The target is Flagellin, PadR, transcription factor, DNA.8A.

Target sequence, possibly a single domain: MRKDIPLHQYPKDVQIATHMIGLNYKRPYIRHGRRYYKPYRNYFCSALSGPDYETLRKMEKKGYVVSGKPGEKGIYFWMTREGLDWLGEKIRIRIHDPRD

Starting nanobody, numbered sequentially along the chain: QVQLVESGGGLVQAGGSLRLSCAASGFTYPPTSVHWYRQAPGKEREWVAAIRLSDGSTHYADSVKGRFTISRDNAKNTVYLQMNSLKPEDTAVYYCNVYAISSDNYLLSYWGQGTQVTVSS

Modelled complex:
Amino acid sequence: MRKDIPLHQYPKDVQIATHMIGLNYKRPYIRHGRRYYKPYRNYFCSALSGPDYETLRKMEKKGYVVSGKPGEKGIYFWMTREGLDWLGEKIRIRIHDPRD
Amino acid sequence: QVQLVESGGGLVQAGGSLRLSCAASGFTYPPTSVHWYRQAPGKEREWVAAIRLSDGSTHYADSVKGRFTISRDNAKNTVYLQMNSLKPEDTAVYYCNVYAISSDNYLLSYWGQGTQVTVSS
Repeated sequence: MRKDIPLHQYPKDVQIATHMIGLNYKRPYIRHGRRYYKPYRNYFCSALSGPDYETLRKMEKKGYVVSGKPGEKGIYFWMTREGLDWLGEKIRIRIHDPRD
Repeated sequence: QVQLVESGGGLVQAGGSLRLSCAASGFTYPPTSVHWYRQAPGKEREWVAAIRLSDGSTHYADSVKGRFTISRDNAKNTVYLQMNSLKPEDTAVYYCNVYAISSDNYLLSYWGQGTQVTVSS
């Protein structure tokens, strides 16, 4: 049986993914006993090194995120549909496509 | 207007090879990466491979590693999927999926119409 787990107890890739789509600030809604979330944002700007960067690079190698060109602000990552589906399975939430 | 045209699909015997093409045009913002997905009848869509256009780095699903190669032709705005050692379980419609980043830093995603690959035993 899958249990609700506090965010800080999830693996780091799940924690970063929830942050990328704003789920650490907004709660999912419930419809017909199932949890849903529509992201209002989809991005993460990472330094070009460190544990966040390494985690995001591993996610990129699985197709869960895509990255932009490195710049003065670091490097941006975005969740793909595949990544959103992966995250939804891990946290038991159906994640809609982000807004434009 | 963005246009993505996949081609190169067809019928091939197991063990054979095909090369799929994804030709892209009409982008306001330069593409940042290109992905291939596939979907067999009655199954969920499956991510297959990706190339990051800034540095040419590539990534593959475990089910295709060592058999499929994604590459690009910089001169033609075209990305290829070379599929070797094909198996019947590779039978699917293959979709090109192109990402670009808007000036407002939003991820834009574009899909082609798909090309059928059928691998017979």

All structures and outcomes here are computed rather than measured, so real binding may differ.

Problem: In the binder's CDR3, Tyr99 rests on target Val66 and Thr80, and Tyr106 on target Asp100. Does Y99T/Y106H make the binder less effective?

Solution: Yes, it is predicted to be far less effective, so the starting sequence remains the working design. Thr99 makes no lasting contact, His106 grazes target Arg99, the pose shifts, and binder Asn105 leaves target Tyr76. Losing large aromatic surfaces may be the cause, though either swap could be responsible.

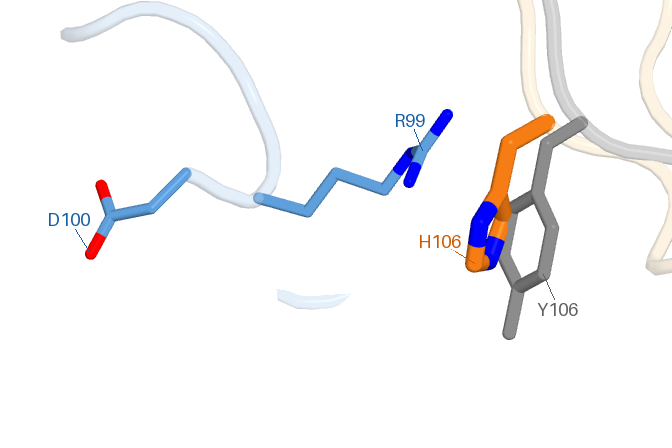
Y106H near target Arg99 and Asp100, with the old side chain gray, the new one orange and target residues blue. In every panel, a dashed line is a polar contact in that particular model; a bond that most other predictions lack is treated as absent in the text.

Problem: Ser33 in CDR1 brushes target Val66. What does S33L do to the interaction?

Solution: It greatly loosens the predicted interaction, leaving no reliable pose. There may be too little room here for leucine.

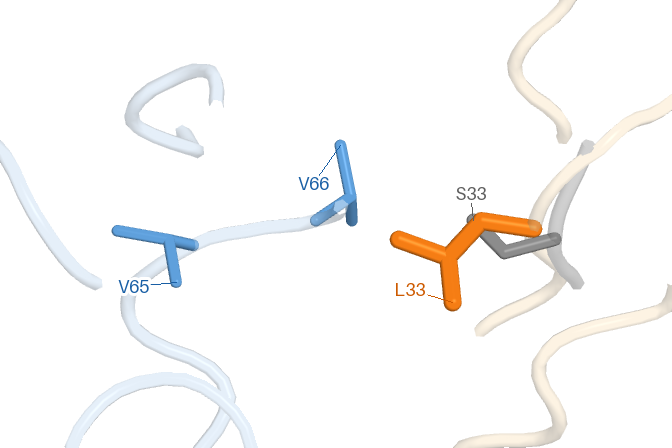
S33L overlaid on the earlier pose, beside target Val65 and Val66.

Problem: In CDR3, Tyr99 contacts target Val66 and Thr80, Ile101 meets target Trp78, and Leu107 spans target Val66 and Trp78. After Y99Q/I101W/L107T, does binding go down?

Solution: Yes, predicted binding drops steeply, and the binder cannot be placed with confidence. Two polar replacements and a bulky ring probably disrupt the fit to this hydrophobic patch.

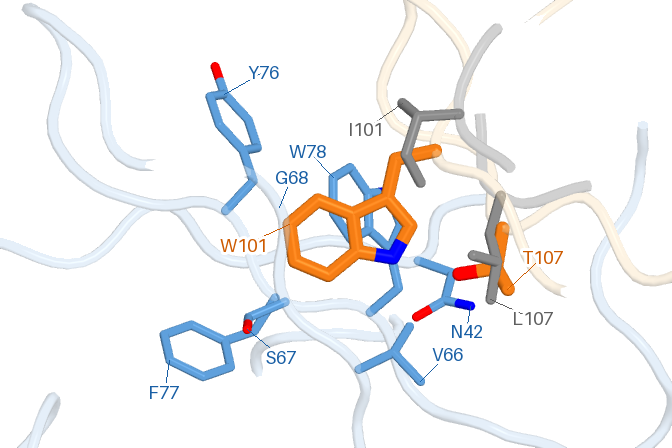
L107T and I101W overlaid on the earlier pose, near target Val66, Tyr76 and Trp78.

Problem: His59 in CDR2 lies against target Glu60 and Lys61. Binder Tyr106 meets target Asp100, and Leu107 covers target Val66 and Trp78. How does binding shift, if at all, with H59W/Y106M/L107Y?

Solution: It shifts far downward in the prediction, and no dependable pose emerges. Larger rings at 59 and 107 might crowd the interface, but the three effects cannot be separated.

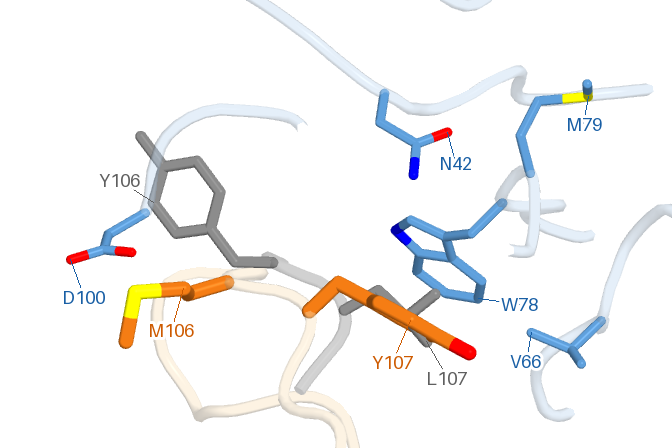
L107Y and Y106M overlaid on the earlier pose, near target Val66, Trp78 and Asp100.

Problem: In CDR3, Ile101 touches target Trp78, while Asn105 leans on target Tyr76 and forms a backbone hydrogen bond with Trp78. Does I101V/N105F improve or worsen binding?

Solution: It improves predicted binding, and this variant becomes the working design. Val101 still reaches Trp78, and Phe105 keeps the hydrogen bond while contacting both target rings, a plausible source of the gain. Framework Trp47 also trades target Glu82 for Lys61.

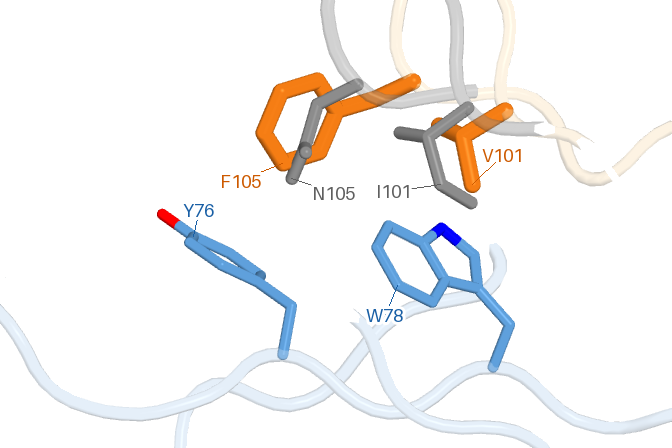
N105F and I101V beside target Tyr76 and Trp78.

Problem: Thr32 in CDR1 only skims target Ser67. Would you expect T32Y to help the binder engage?

Solution: No, it is expected to hinder engagement. Tyr32 reaches target Gly68 and Trp78, but binder Arg52 stops packing against target Ser67. The large ring may gain its contacts at a neighbor's expense.

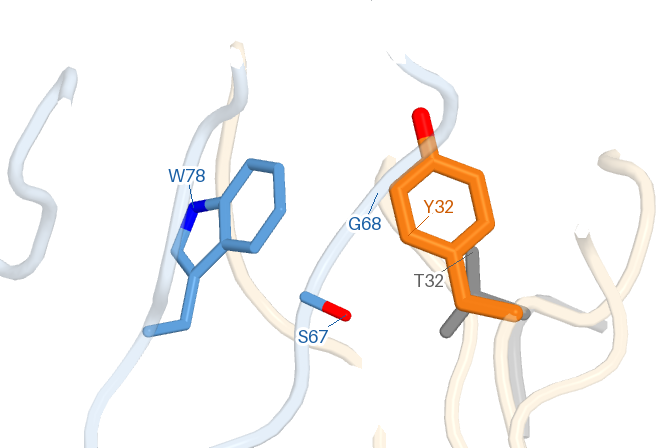
T32Y beside target Ser67, Gly68 and Trp78.

Problem: Binder Ser33 grazes target Val66. In CDR3, Tyr106 now rests on target Arg99, which Leu108 touches lightly. Does S33G/Y106R/L108K render the binder less effective?

Solution: Yes, much less effective, as modelled. Gly33 and Lys108 hold no stable contacts, while Arg106 lies against target Asp100 and hydrogen bonds to its backbone. Added positive charge near target Arg99, or a floppier CDR1, could outweigh that bond.

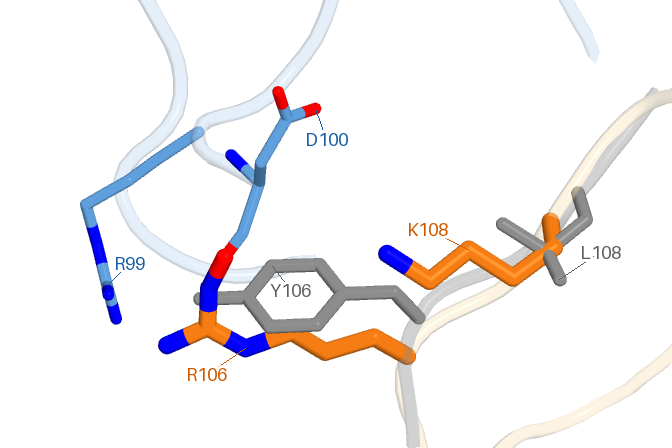
Y106R and L108K near target Arg99 and Asp100.

Problem: Binder Phe105 contacts target Tyr76 and Trp78, and Tyr106 contacts target Arg99. Say what F105I/Y106F does to the interaction.

Solution: It loosens the computed interaction. Ile105 retains both partners and the backbone hydrogen bond, Phe106 touches target Arg99 and Asp100, and binder Trp47 returns from target Lys61 to Glu82. These contacts do not explain the decline.

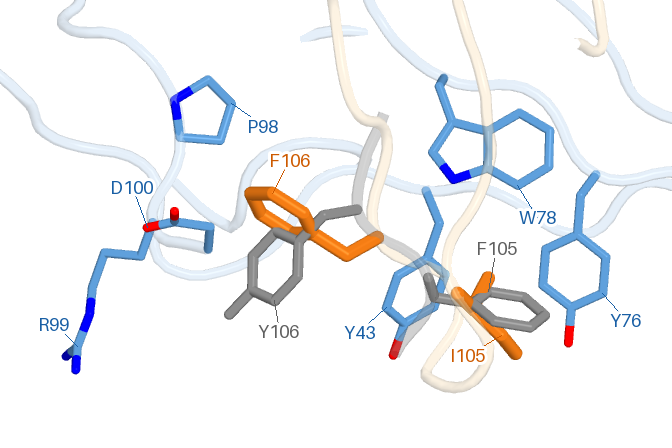
F105I and Y106F with target Tyr76, Trp78, Arg99 and Asp100.

Problem: Binder Tyr106 sits against target Arg99, and Leu107 against target Val66 and Trp78. Does binding fall after Y106F/L107R?

Solution: Yes, it is predicted to fall sharply, and the pose becomes uncertain. Placing charged arginine on a hydrophobic patch seems the likelier cause, though this variant does not isolate it.

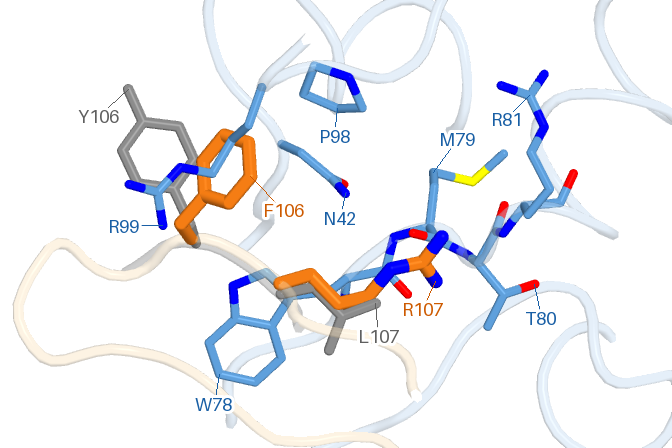
L107R and Y106F overlaid on the earlier pose, near target Trp78, Arg81 and Arg99.

Problem: Target Arg99 meets binder Tyr106 and, faintly, Leu108. Which way, if any, does Y106P/L108Y shift binding?

Solution: Predicted binding shifts a long way down, with no trustworthy placement of the binder. Proline removes a ring and restricts the backbone, which might distort CDR3, and the larger Tyr108 may also contribute.

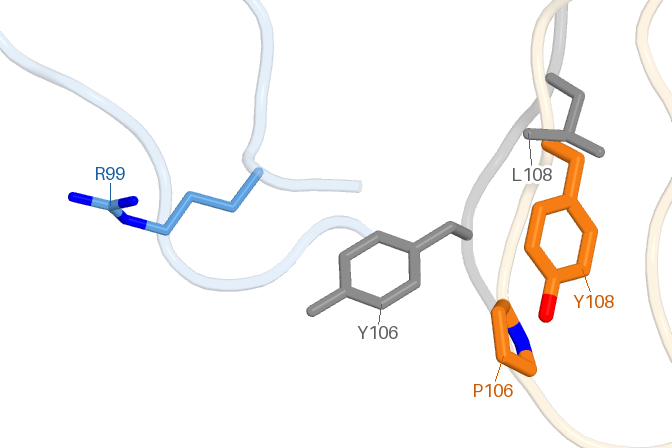
Y106P and L108Y near target Arg99.

Problem: Binder Thr32 makes only glancing contact with target Ser67. Can you tell whether T32I improves or worsens binding?

Solution: It improves modelled binding, and the swap joins the working design. Ile32 settles against target Val66 and Trp78, and binder Ser33 now rests on Val66 too. Branched like threonine but nonpolar, isoleucine seems to extend the hydrophobic contact without tyrosine's bulk.

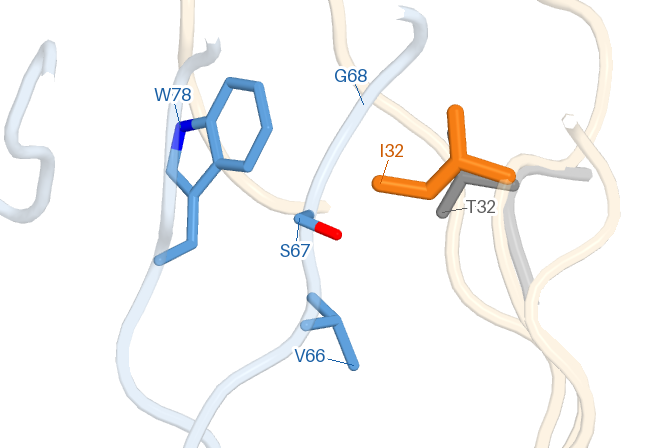
T32I with target Val66, Ser67, Gly68 and Trp78.

Problem: In CDR2, Ser54 contacts target Lys69 and Ser57 grazes target Arg57. Binder Tyr99 lies on target Val66 and Thr80. Should S54F/S57G/Y99F help engagement?

Solution: Yes, it is predicted to help, and all three swaps enter the working design. Phe54 spreads over target Gly68, Lys69 and Pro70, Gly57 has no persistent contact, and Phe99 keeps the tyrosine's partners. Binder Arg52 gains packing against target Glu60 but loses its hydrogen bond to target Ser67. Covering the target loop with a ring may drive the gain, although no swap is tested alone.

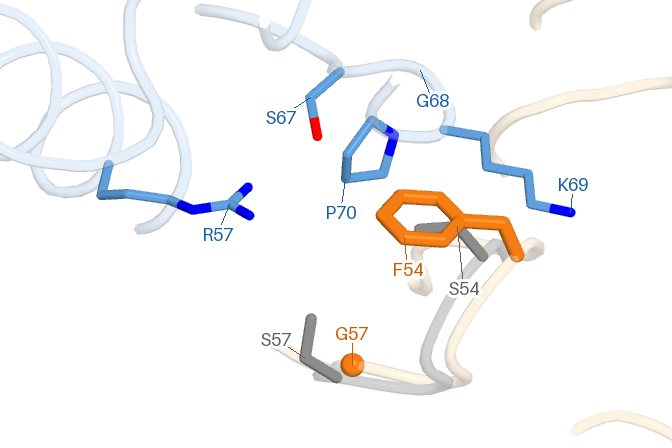
S54F and S57G near target Arg57, Gly68, Lys69 and Pro70.

Problem: Binder Phe54 covers target Gly68, Lys69 and Pro70, while Leu107 covers target Val66 and Trp78. Does F54I/L107E leave the binder less effective?

Solution: Yes, far less effective in the prediction, which finds no convincing pose. Burying glutamate against nonpolar side chains is probably costly, and losing the ring at 54 may add to that.

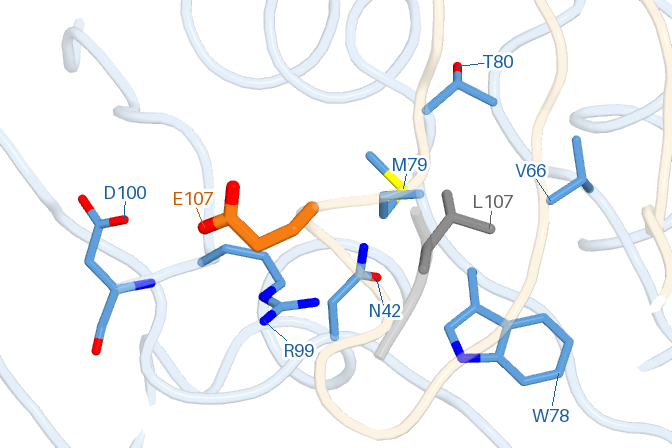
L107E overlaid on the earlier pose, near target Val66, Trp78 and Thr80.

Problem: Binder Leu107 bridges target Val66 and Trp78. What does L107R alone do to the interaction?

Solution: It severely loosens the modelled interaction. Arg107 merely skims target Asn42, Met79, Thr80, Arg81 and Pro98. Packing is also lost between binder Arg52 and target Glu60, and between binder Tyr106 and target Arg99. This single swap suggests that leucine's compact, nonpolar fit steadies the wider interface.

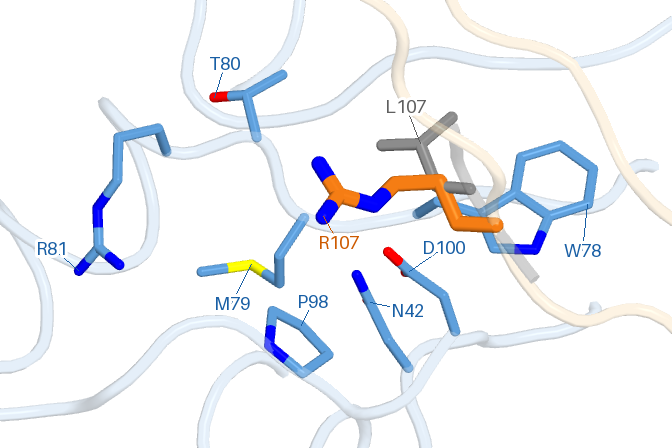
L107R among target Asn42, Trp78, Met79, Thr80, Arg81 and Pro98.

Problem: Binder Ile32 contacts target Val66 and Trp78. In CDR2, Arg52 forms a salt bridge with target Glu60 close to target Arg57, and His59 touches target Glu60 and Lys61. Does binding go down with I32S/R52K/H59I?

Solution: Yes, computed binding goes down. Ser32 has no steady partner, and binder Ser33 and Trp47 lose their packing against target Val66 and Glu82, respectively. Ile59 keeps the histidine's contacts. Lys52 keeps the salt bridge and hydrogen bonds to target Ser67, while framework Tyr37 bonds to the backbone of target Gly63. The new bonds apparently cannot offset the lost packing.

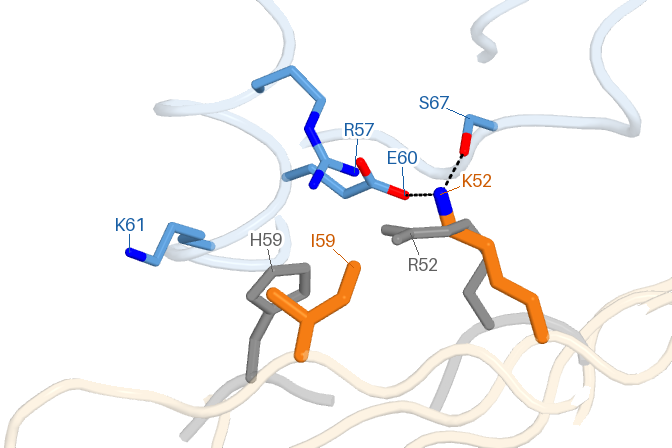
R52K and H59I with target Arg57, Glu60, Lys61 and Ser67.

Problem: Binder Phe105 now leans on target Tyr76 and has a backbone hydrogen bond with target Trp78. How does binding shift, if at all, with F105I?

Solution: Predicted binding stays about level, and the working design keeps Phe105. Ile105 contacts both target rings and preserves the bond, so either hydrophobic side chain seems to serve. This hints that Y106F causes the decline with F105I/Y106F, although the surrounding design differs.

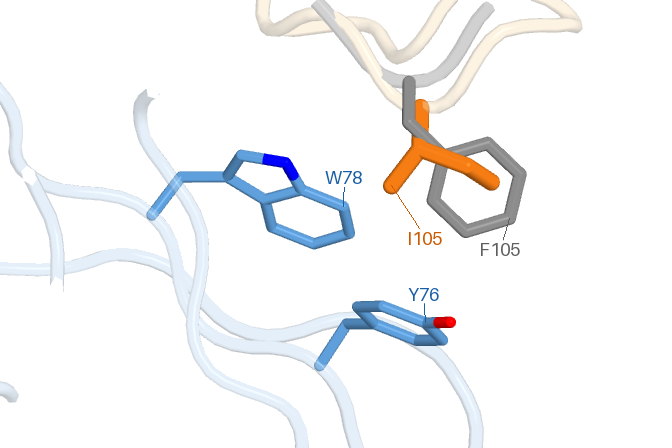
F105I beside target Tyr76 and Trp78.

The best design overall carries T32I/S54F/S57G/Y99F/I101V/N105F. It is predicted to bind far better than the start, with a confidently modelled interface.

Final sequence: QVQLVESGGGLVQAGGSLRLSCAASGFTYPPISVHWYRQAPGKEREWVAAIRLFDGGTHYADSVKGRFTISRDNAKNTVYLQMNSLKPEDTAVYYCNVFAVSSDFYLLSYWGQGTQVTVSS

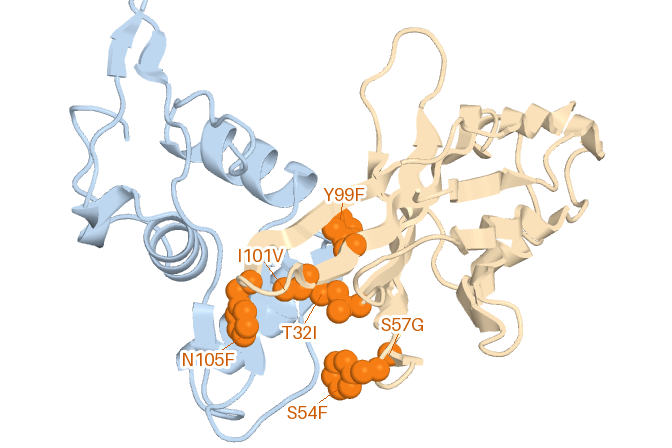
The final complex, with the target pale blue, the binder pale orange and side chains that differ from the start as orange spheres.

The predictions favor a binder that covers target Val66 and Trp78 with nonpolar side chains: aliphatic Ile32, Val101 and Leu107, plus an aromatic ring at 99 spanning target Val66 and Thr80. They also favor phenylalanine or isoleucine at 105 against target Tyr76, with the backbone hydrogen bond to Trp78 intact, and probably Phe54 over the target loop from Gly68 to Pro70.

Around that core, the favored design retains the salt bridge from binder Arg52 to target Glu60, His59 against target Glu60 and Lys61, and Tyr106 against target Arg99. Binder His35, Tyr37 and Trp47 add contacts around target Gly63 and Glu82, but are never varied.

The predictions argue against charge at binder position 107, leucine at 33 and tyrosine at 32. Every variant that replaces Tyr106 also fares worse, though always alongside other swaps. On this target, close hydrophobic fit appears to be a better guide than simply adding contacts or hydrogen bonds.